Interviewer: The target is the globin family profile domain-containing protein from Toxocara canis.

Target sequence: MGCEMSIPEPRHLNRNTVSPMKPSTITVKNISEGVKDVENKLFLNDHQKELIEKHWKQTLMLQKPDIFYRALFDTIASSSKAKEVLGVENFNNEQLAQWPKLKQISGGHCRFFEEIILTHHLANDQVFAASEQLGRIHAAFRKYGVKPHFLDIWRQLFQGYIEMLKFENADEARAHAEAWSILQNLVVSHMNVGYADEAQKLRRCQRGNKII

Starting minibinder: MSEEERALVELLEEVQRRLLERARGRPALWRRVRRALLERFGDHLAPFLPEDDGPEEAAARMRATVREARRRARR

Here is the predicted structure of the unmutated complex.
Amino acid sequence: MGCEMSIPEPRHLNRNTVSPMKPSTITVKNISEGVKDVENKLFLNDHQKELIEKHWKQTLMLQKPDIFYRALFDTIASSSKAKEVLGVENFNNEQLAQWPKLKQISGGHCRFFEEIILTHHLANDQVFAASEQLGRIHAAFRKYGVKPHFLDIWRQLFQGYIEMLKFENADEARAHAEAWSILQNLVVSHMNVGYADEAQKLRRCQRGNKII
Amino acid sequence: MSEEERALVELLEEVQRRLLERARGRPALWRRVRRALLERFGDHLAPFLPEDDGPEEAAARMRATVREARRRARR
Repeated sequence: MGCEMSIPEPRHLNRNTVSPMKPSTITVKNISEGVKDVENKLFLNDHQKELIEKHWKQTLMLQKPDIFYRALFDTIASSSKAKEVLGVENFNNEQLAQWPKLKQISGGHCRFFEEIILTHHLANDQVFAASEQLGRIHAAFRKYGVKPHFLDIWRQLFQGYIEMLKFENADEARAHAEAWSILQNLVVSHMNVGYADEAQKLRRCQRGNKII
Repeated sequence: MSEEERALVELLEEVQRRLLERARGRPALWRRVRRALLERFGDHLAPFLPEDDGPEEAAARMRATVREARRRARR
């Protein structure tokens, strides 16, 4: 049924006119494009993997070798909740910059990405498995507990630094930044899964008073 | 078969080929795949993606519909 003309459209939130959602119309010609769009939100394609791996040493680590340190510093400095989780709520920015665990944690982030990029060549299954394990690690240590909000802040700040990278070709710079955005979405999504699984396991241990 | 039915058949086959096989045996990935499919194609795919099913069950539902649609078209 042509839904736009024949269906009264309910308001979503308030008195302002909000167009009701129209039923999706699919055609044979737009199926492949639509499924590809979904696939691109869930997996890296070969070109994206190639861009990230190609540019790891020659661009990212050359221009911004401290990107993981800077992204973590900015995340913690911008969030009293992140400071509380990490036990540094009373640190000013100078104390935070001198905090030895900042380098330890961000070094771990850097090694995580280096391994999936250079050792595993961003094979999708390896990215998923490594990210789930990273999420389990975060849940197992209260001081390193992962919250969706903190990961979103971290991703936004990290992506900002990626977008500052200098390329000779603007199209390649855009494609590289898009590839990183997809990679980070995959990593965070699977971290959340691993975190949830481990948090449930830890809750059972606390309730059952037994080691699992 | 109608244009809408042919488009649905193509959607179901493409989803199975590109996405569901990859999610086999991977519950975390399956949840992501299911959510993304419902966000993009929910009007058409919701009947095939009940919350309790895994990718194998979803694929079986899709294959049954494709087979039935093709049988009707052949008469």

Designer: Every structure and binding outcome here is a computational prediction, with no assay behind it.

Interviewer: What do L19N and L29F together do to the binder's affinity?

Designer: They lower predicted affinity sharply. Binder Leu19 rests against target Glu39, and Leu29 sits among target Phe43, Phe128 and His190. The variant has no reliable placement; added polarity at 19 or a rigid ring at 29 may fit poorly.

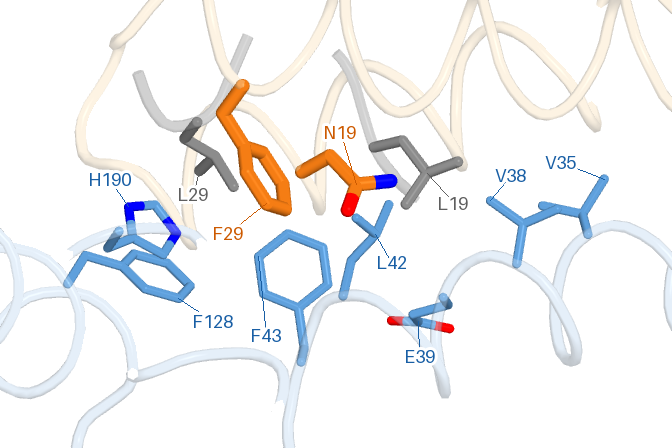
L29F and L19N overlaid on the earlier pose near target Glu39, Phe43 and Phe128, with old side chains gray, new ones orange and target residues blue. Throughout, dashed lines are the polar contacts of just the one model drawn; the discussion ignores those that don't recur across predictions.

Interviewer: From the same starting template, do L19F and L37K raise, lower or preserve binding?

Designer: They lower it greatly, and the prediction settles on no clear complex. Phenylalanine may crowd position 19, while lysine puts a charge where binder Leu37 grazes the target's nonpolar Val38.

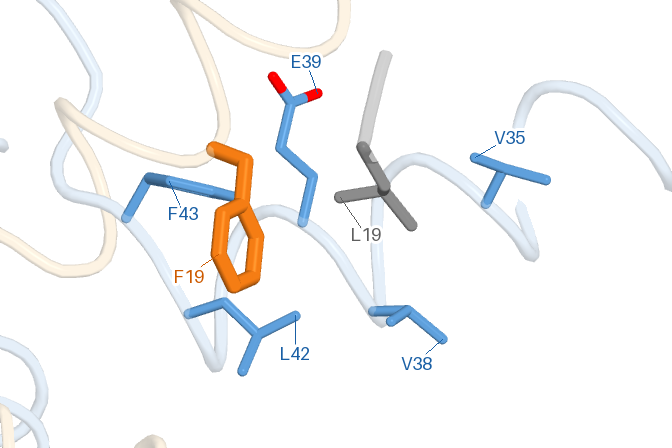
L19F overlaid on the earlier pose near target Val38, Glu39 and Phe43.

Interviewer: True or false: a variant with E3I, V15L, R31F and H44Q binds about as well as the template?

Designer: False; it is predicted to bind worse, with an uncertain pose. Of these binder residues, only His44 has a solid contact, with target Ile26, so the contacts explain little.

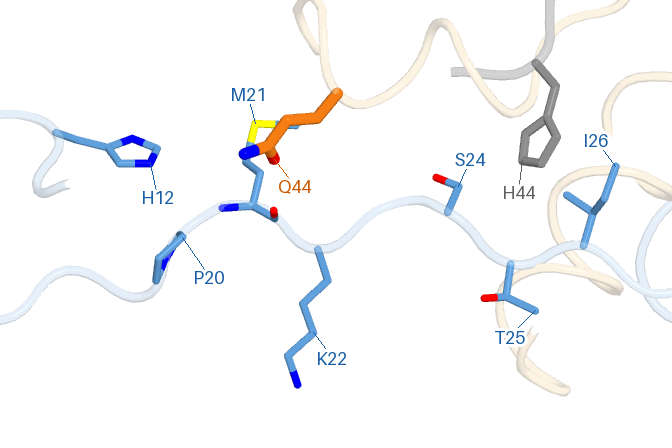
H44Q overlaid on the earlier pose near target Thr25 and Ile26.

Interviewer: Do L19I, R22K, R40Q and F41Y strengthen or weaken binding?

Designer: Neither; predicted binding is about level, so the template stays. Binder Ile19 touches target Val35, Val38 and Glu39, and Lys22 keeps the salt bridge to Glu39. Binder Gln40 gives up the bridge to target Asp37, while Tyr41 leaves target Ile26 but hydrogen-bonds to Val35's backbone. Gains and losses may cancel.

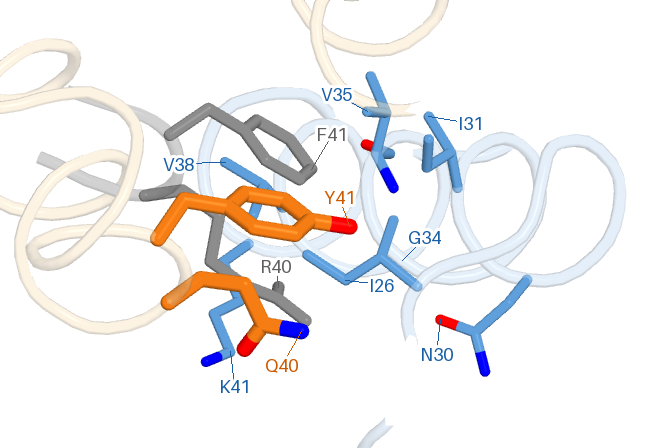
F41Y and R40Q near target Gly34, Val35 and Val38.

Interviewer: Would L11M, R22Y, A36L and D43Y tighten or loosen the grip?

Designer: Loosen it, in the model. The pose shifts, and binder Met11, Leu36 and Tyr43 add contacts with target Ile26, Lys41 and Pro23, respectively. Binder Tyr22 reaches target Phe128 but cannot form arginine's salt bridge to Glu39, a loss that may outweigh the extra packing.

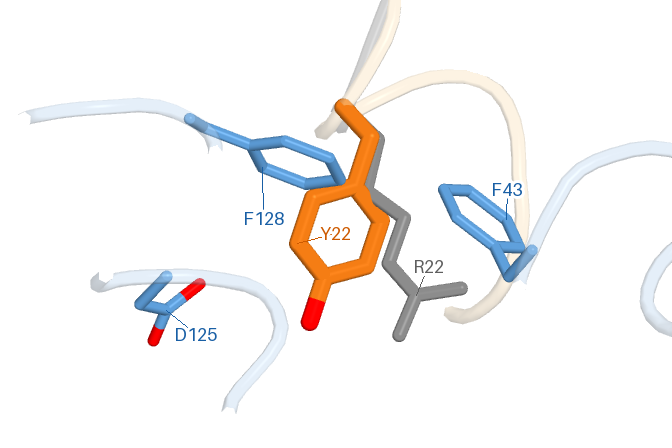
R22Y near target Phe43 and Phe128, with the old binder overlaid on the new pose.

Interviewer: Are A7N, R22K, R26Y and H44K tolerated without loss of affinity?

Designer: Yes, predicted affinity even improves, making this the new template. In a shifted pose, binder Asn7 hydrogen-bonds to target Ile26's backbone, Lys22 keeps its salt bridge, and Lys44 meets target Pro23. Loop position 26 trades a bridge to target Asp125 for ring contacts with Phe128, Glu132 and His190. That aromatic packing plausibly helps, though no mutation is isolated.

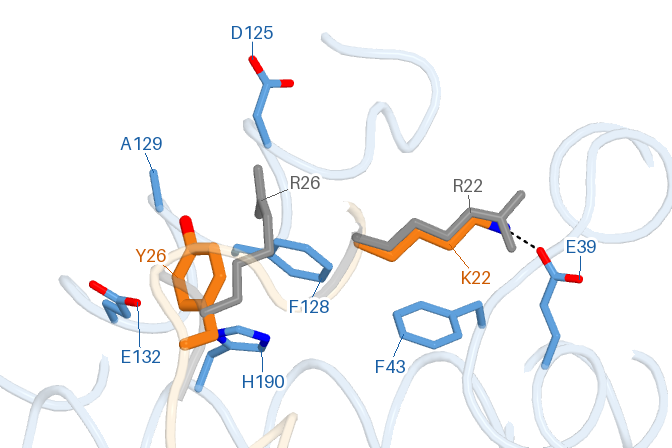
R26Y and R22K near target Glu39, Phe128 and His190, with the old binder overlaid on the new pose.

Interviewer: What do L29S and R32K do to affinity?

Designer: Predicted affinity plunges, and no dependable pose remains. Small, polar serine probably cannot fill binder Leu29's place among the target's aromatic rings. Lysine may also miss binder Arg32's hydrogen bond to target Ser189.

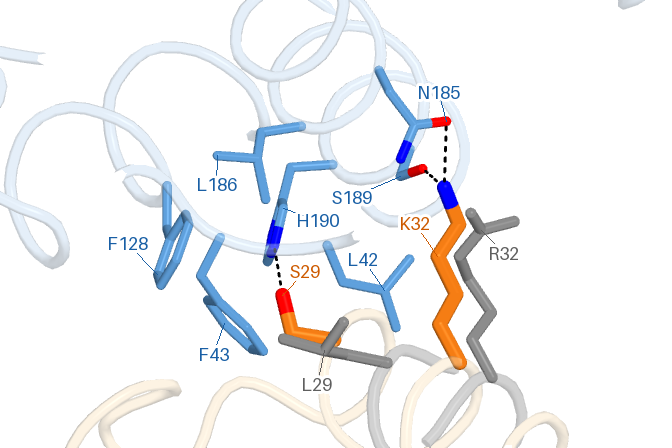
L29S and R32K near target Phe43, Phe128 and Ser189.

Interviewer: Do L19I and Y26N raise, lower or preserve binding?

Designer: They lower predicted binding. As the pose moves, binder Asn26 abandons tyrosine's partners for target Ser189 and Val193, Ile19 exchanges target Phe43 for Val38, and Leu29 loses target Phe128. Since L19I appeared in a neutral variant, the missing ring is the likelier cause.

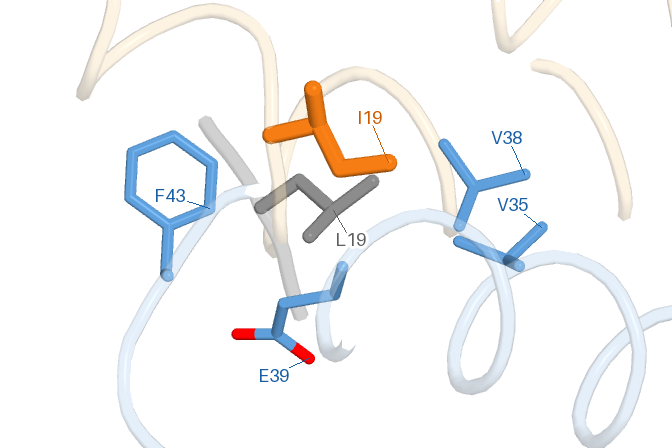
L19I near target Val35, Val38, Glu39 and Phe43.

Interviewer: True or false: E4Q with E14P leaves binding about equal?

Designer: False; predicted binding is far worse, without a credible pose. Binder Glu4 has no lasting contact, but Glu14 lies against target Ser32 and Val35. Proline there likely disrupts the binder's first helix.

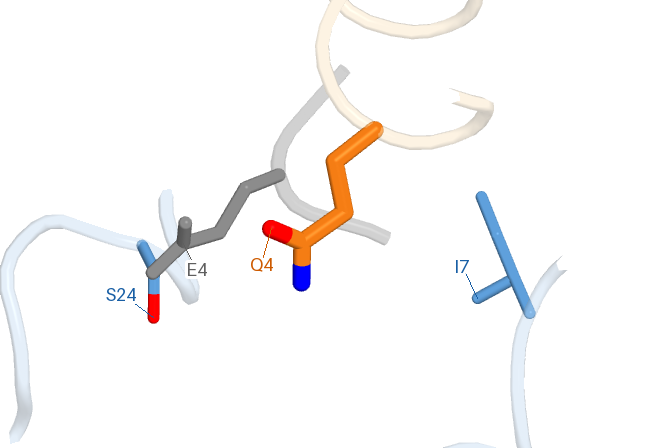
E4Q near target Ile7 and Ser24.

Interviewer: Do E14G, L29V, E39L and F41W strengthen or weaken binding?

Designer: They are predicted to weaken it greatly. Binder Gly14 loses its contacts, Val29 keeps only target Phe43, and Leu39 holds nothing steadily. Binder Trp41 leaves target Val35 and reaches Pro23 and Ile26. The pose shifts and binder Asn7's hydrogen bond disappears. Shortening side chains at 14 and 29 probably contributes.

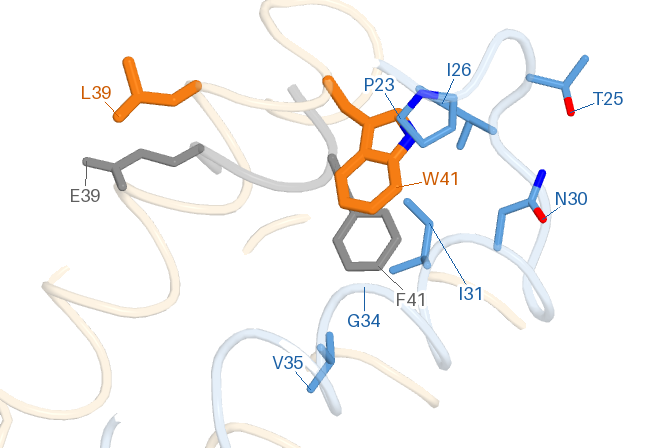
F41W and E39L near target Pro23, Ile26 and Ile31.

Interviewer: Would R18E, A28V, L37Y and F41D tighten or loosen the grip?

Designer: Loosen it severely; the model finds no convincing arrangement. Binder Arg18's salt bridge to target Glu39 would become repulsion, and aspartate brings charge where binder Phe41 covers target Ile31, Gly34 and Val35. Either could outweigh the bulk added at 28 and 37.

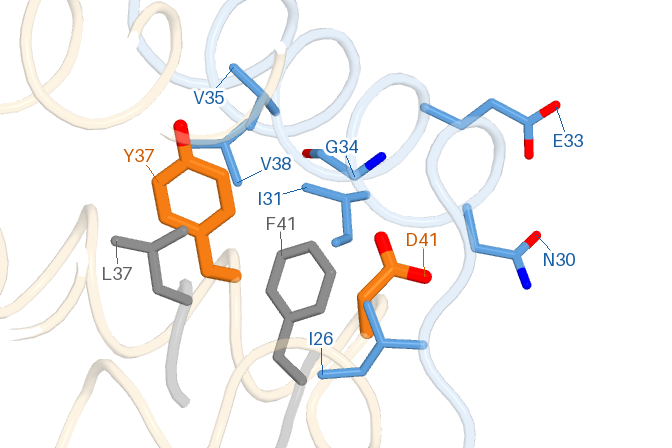
F41D and L37Y near target Ile31, Gly34, Val35 and Val38.

Interviewer: Are E14D and K22F tolerated?

Designer: No, much predicted affinity is lost, along with any clear pose. Phenylalanine cannot replace binder Lys22's salt bridge to target Glu39, and the shorter Asp14 may fall short of target Val35.

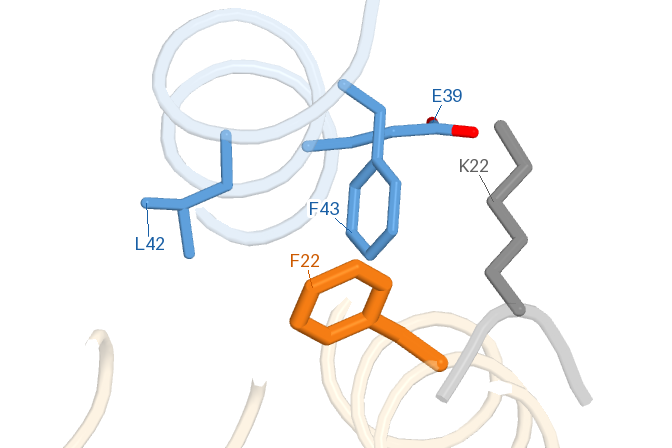
K22F overlaid on the earlier pose near target Glu39 and Phe43.

Interviewer: What do E4Y and R35M do to affinity?

Designer: Nothing meaningful is predicted, so the template stays. The pose shifts, but binder Tyr4 only brushes target Ile26, and position 35 makes no steady contact before or after. Both seem peripheral.

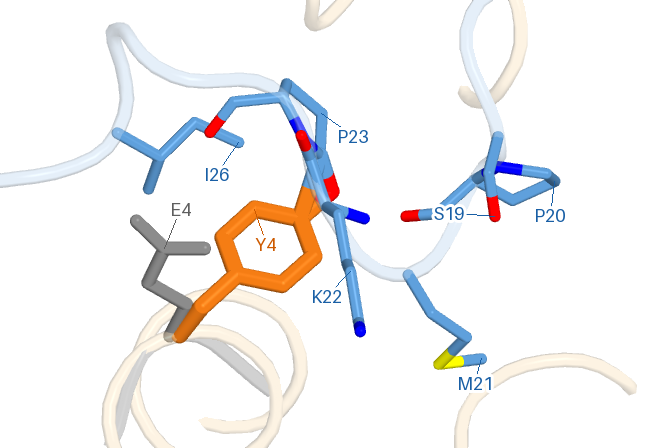
E4Y near target Pro23 and Ile26, with the old binder overlaid on the new pose.

Interviewer: Do L11M and R40L raise, lower or preserve binding?

Designer: They lower it, by prediction. Binder Met11 still touches target Ile31, but in the shifted pose Leu40 loses both target Val38 and the bridge to Asp37. Glutamine also lacked that bridge yet kept Val38 in a neutral variant, so lost packing may matter more.

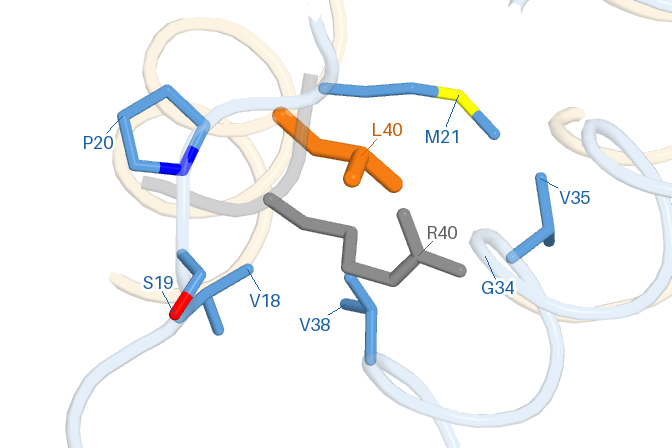
R40L near target Gly34, Val35 and Val38.

Interviewer: True or false: E4Y, L19R, R32S and V33F leave binding about equal?

Designer: False; predicted binding is much worse and the placement unresolved. Binder Arg19 brings charge beside target Val35 and Phe43, Ser32 may not reach target Ser189, and a ring replacing binder Val33 could crowd target Leu42 and Phe43.

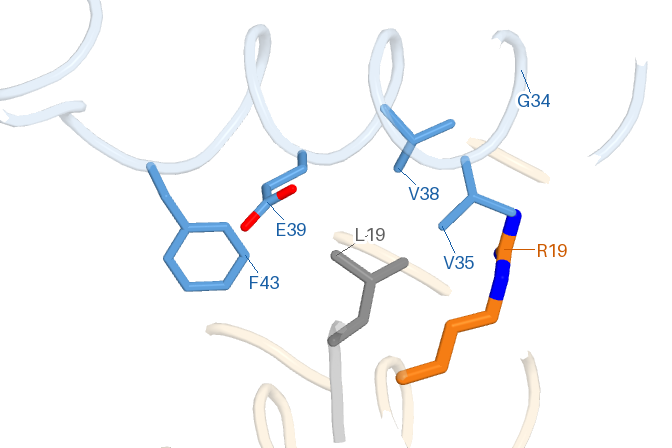
L19R overlaid on the earlier pose near target Val35, Glu39 and Phe43.

Interviewer: Do E10R, E14A, K22R and K44E strengthen or weaken binding?

Designer: They are predicted to weaken it. The pose shifts: binder Arg10 meets target Val28, Glu44 moves from target Pro23 to Ile26, and Arg22 keeps its salt bridge. Binder Ala14 loses target Ser32 and only skims Val35, which Leu19 also leaves. Thinner coverage there may explain the drop.

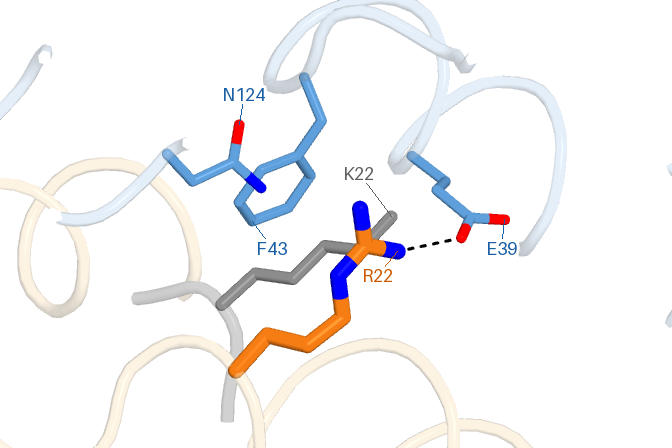
K22R near target Glu39 and Phe43.

Interviewer: Would N7F, E10W, K22Y and F41T tighten or loosen the grip?

Designer: Loosen it drastically, with no trustworthy modelled pose. Binder Asn7's hydrogen-bonding amide, Lys22's charge and Phe41's ring all go at once, while tryptophan adds bulk near target Val28 and Ile31. Their effects cannot be separated.

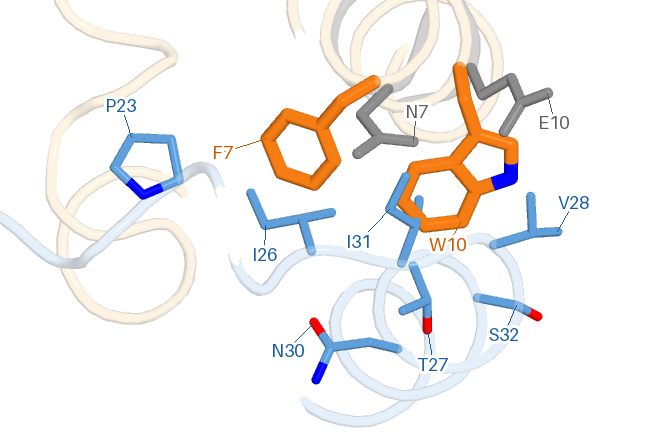
N7F and E10W overlaid on the earlier pose near target Ile26, Val28 and Ile31.

Interviewer: Are Y26F and L29M tolerated?

Designer: Yes, and predicted affinity improves greatly, so both enter the template. Binder Phe26 keeps target Phe128 and Glu132, leaves His190, and adds Asp125 and Ala129. Binder Met29 keeps leucine's partners and extends to target Leu42 and Leu186; its flexible chain may fill this hydrophobic hollow better. Elsewhere, binder Glu39 gains a salt bridge to target Lys41, while Arg32 loses its hydrogen bond. Neither mutation can take sole credit.

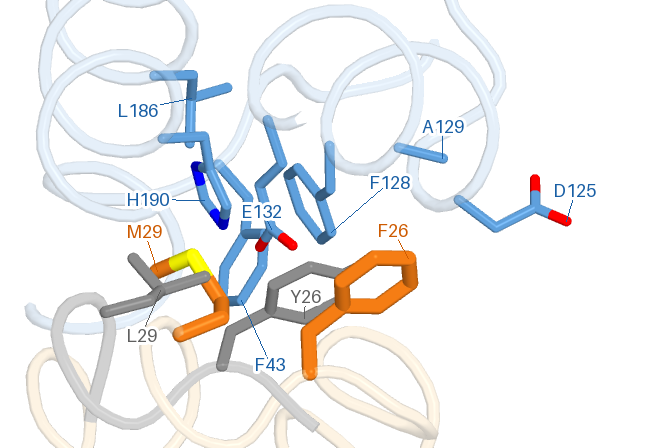
Y26F and L29M near target Phe43, Phe128, Ala129 and Leu186.

Interviewer: Which design is best overall?

Designer: That last variant, carrying A7N, R22K, R26F, L29M and H44K. It has a confidently modelled interface and is predicted to bind far better than the start.

Final sequence: MSEEERNLVELLEEVQRRLLEKARGFPAMWRRVRRALLERFGDKLAPFLPEDDGPEEAAARMRATVREARRRARR

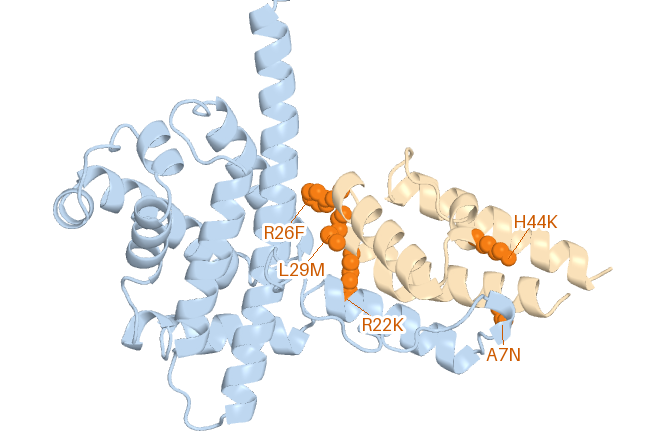
The final complex, with the target pale blue, the binder pale orange and side chains that differ from the start as orange spheres.

Interviewer: What does this target want from a binder?

Designer: The predictions favor a hydrophobic anchor around target Phe43 and Phe128: an aromatic ring at binder position 26, flexible methionine at 29, and modest aliphatic side chains at 19 and 33. Along the target helix spanning Ile31 to Glu39, they favor an aromatic at binder 41, leucine at 11 and 37, and enough reach at 14 and 40 to cover target Val35 and Val38. Positive charges at binder 18 and 22 pair with target Glu39, and asparagine at 7 bonds to target Ile26's backbone.

Since mutations came in groups, the warnings are inferences. The predictions disfavor small or rigid replacements at binder 29, polar or bulky ones at 19, aromatics at 22, loss of the ring at 26 or 41, and proline or shorter side chains at 14.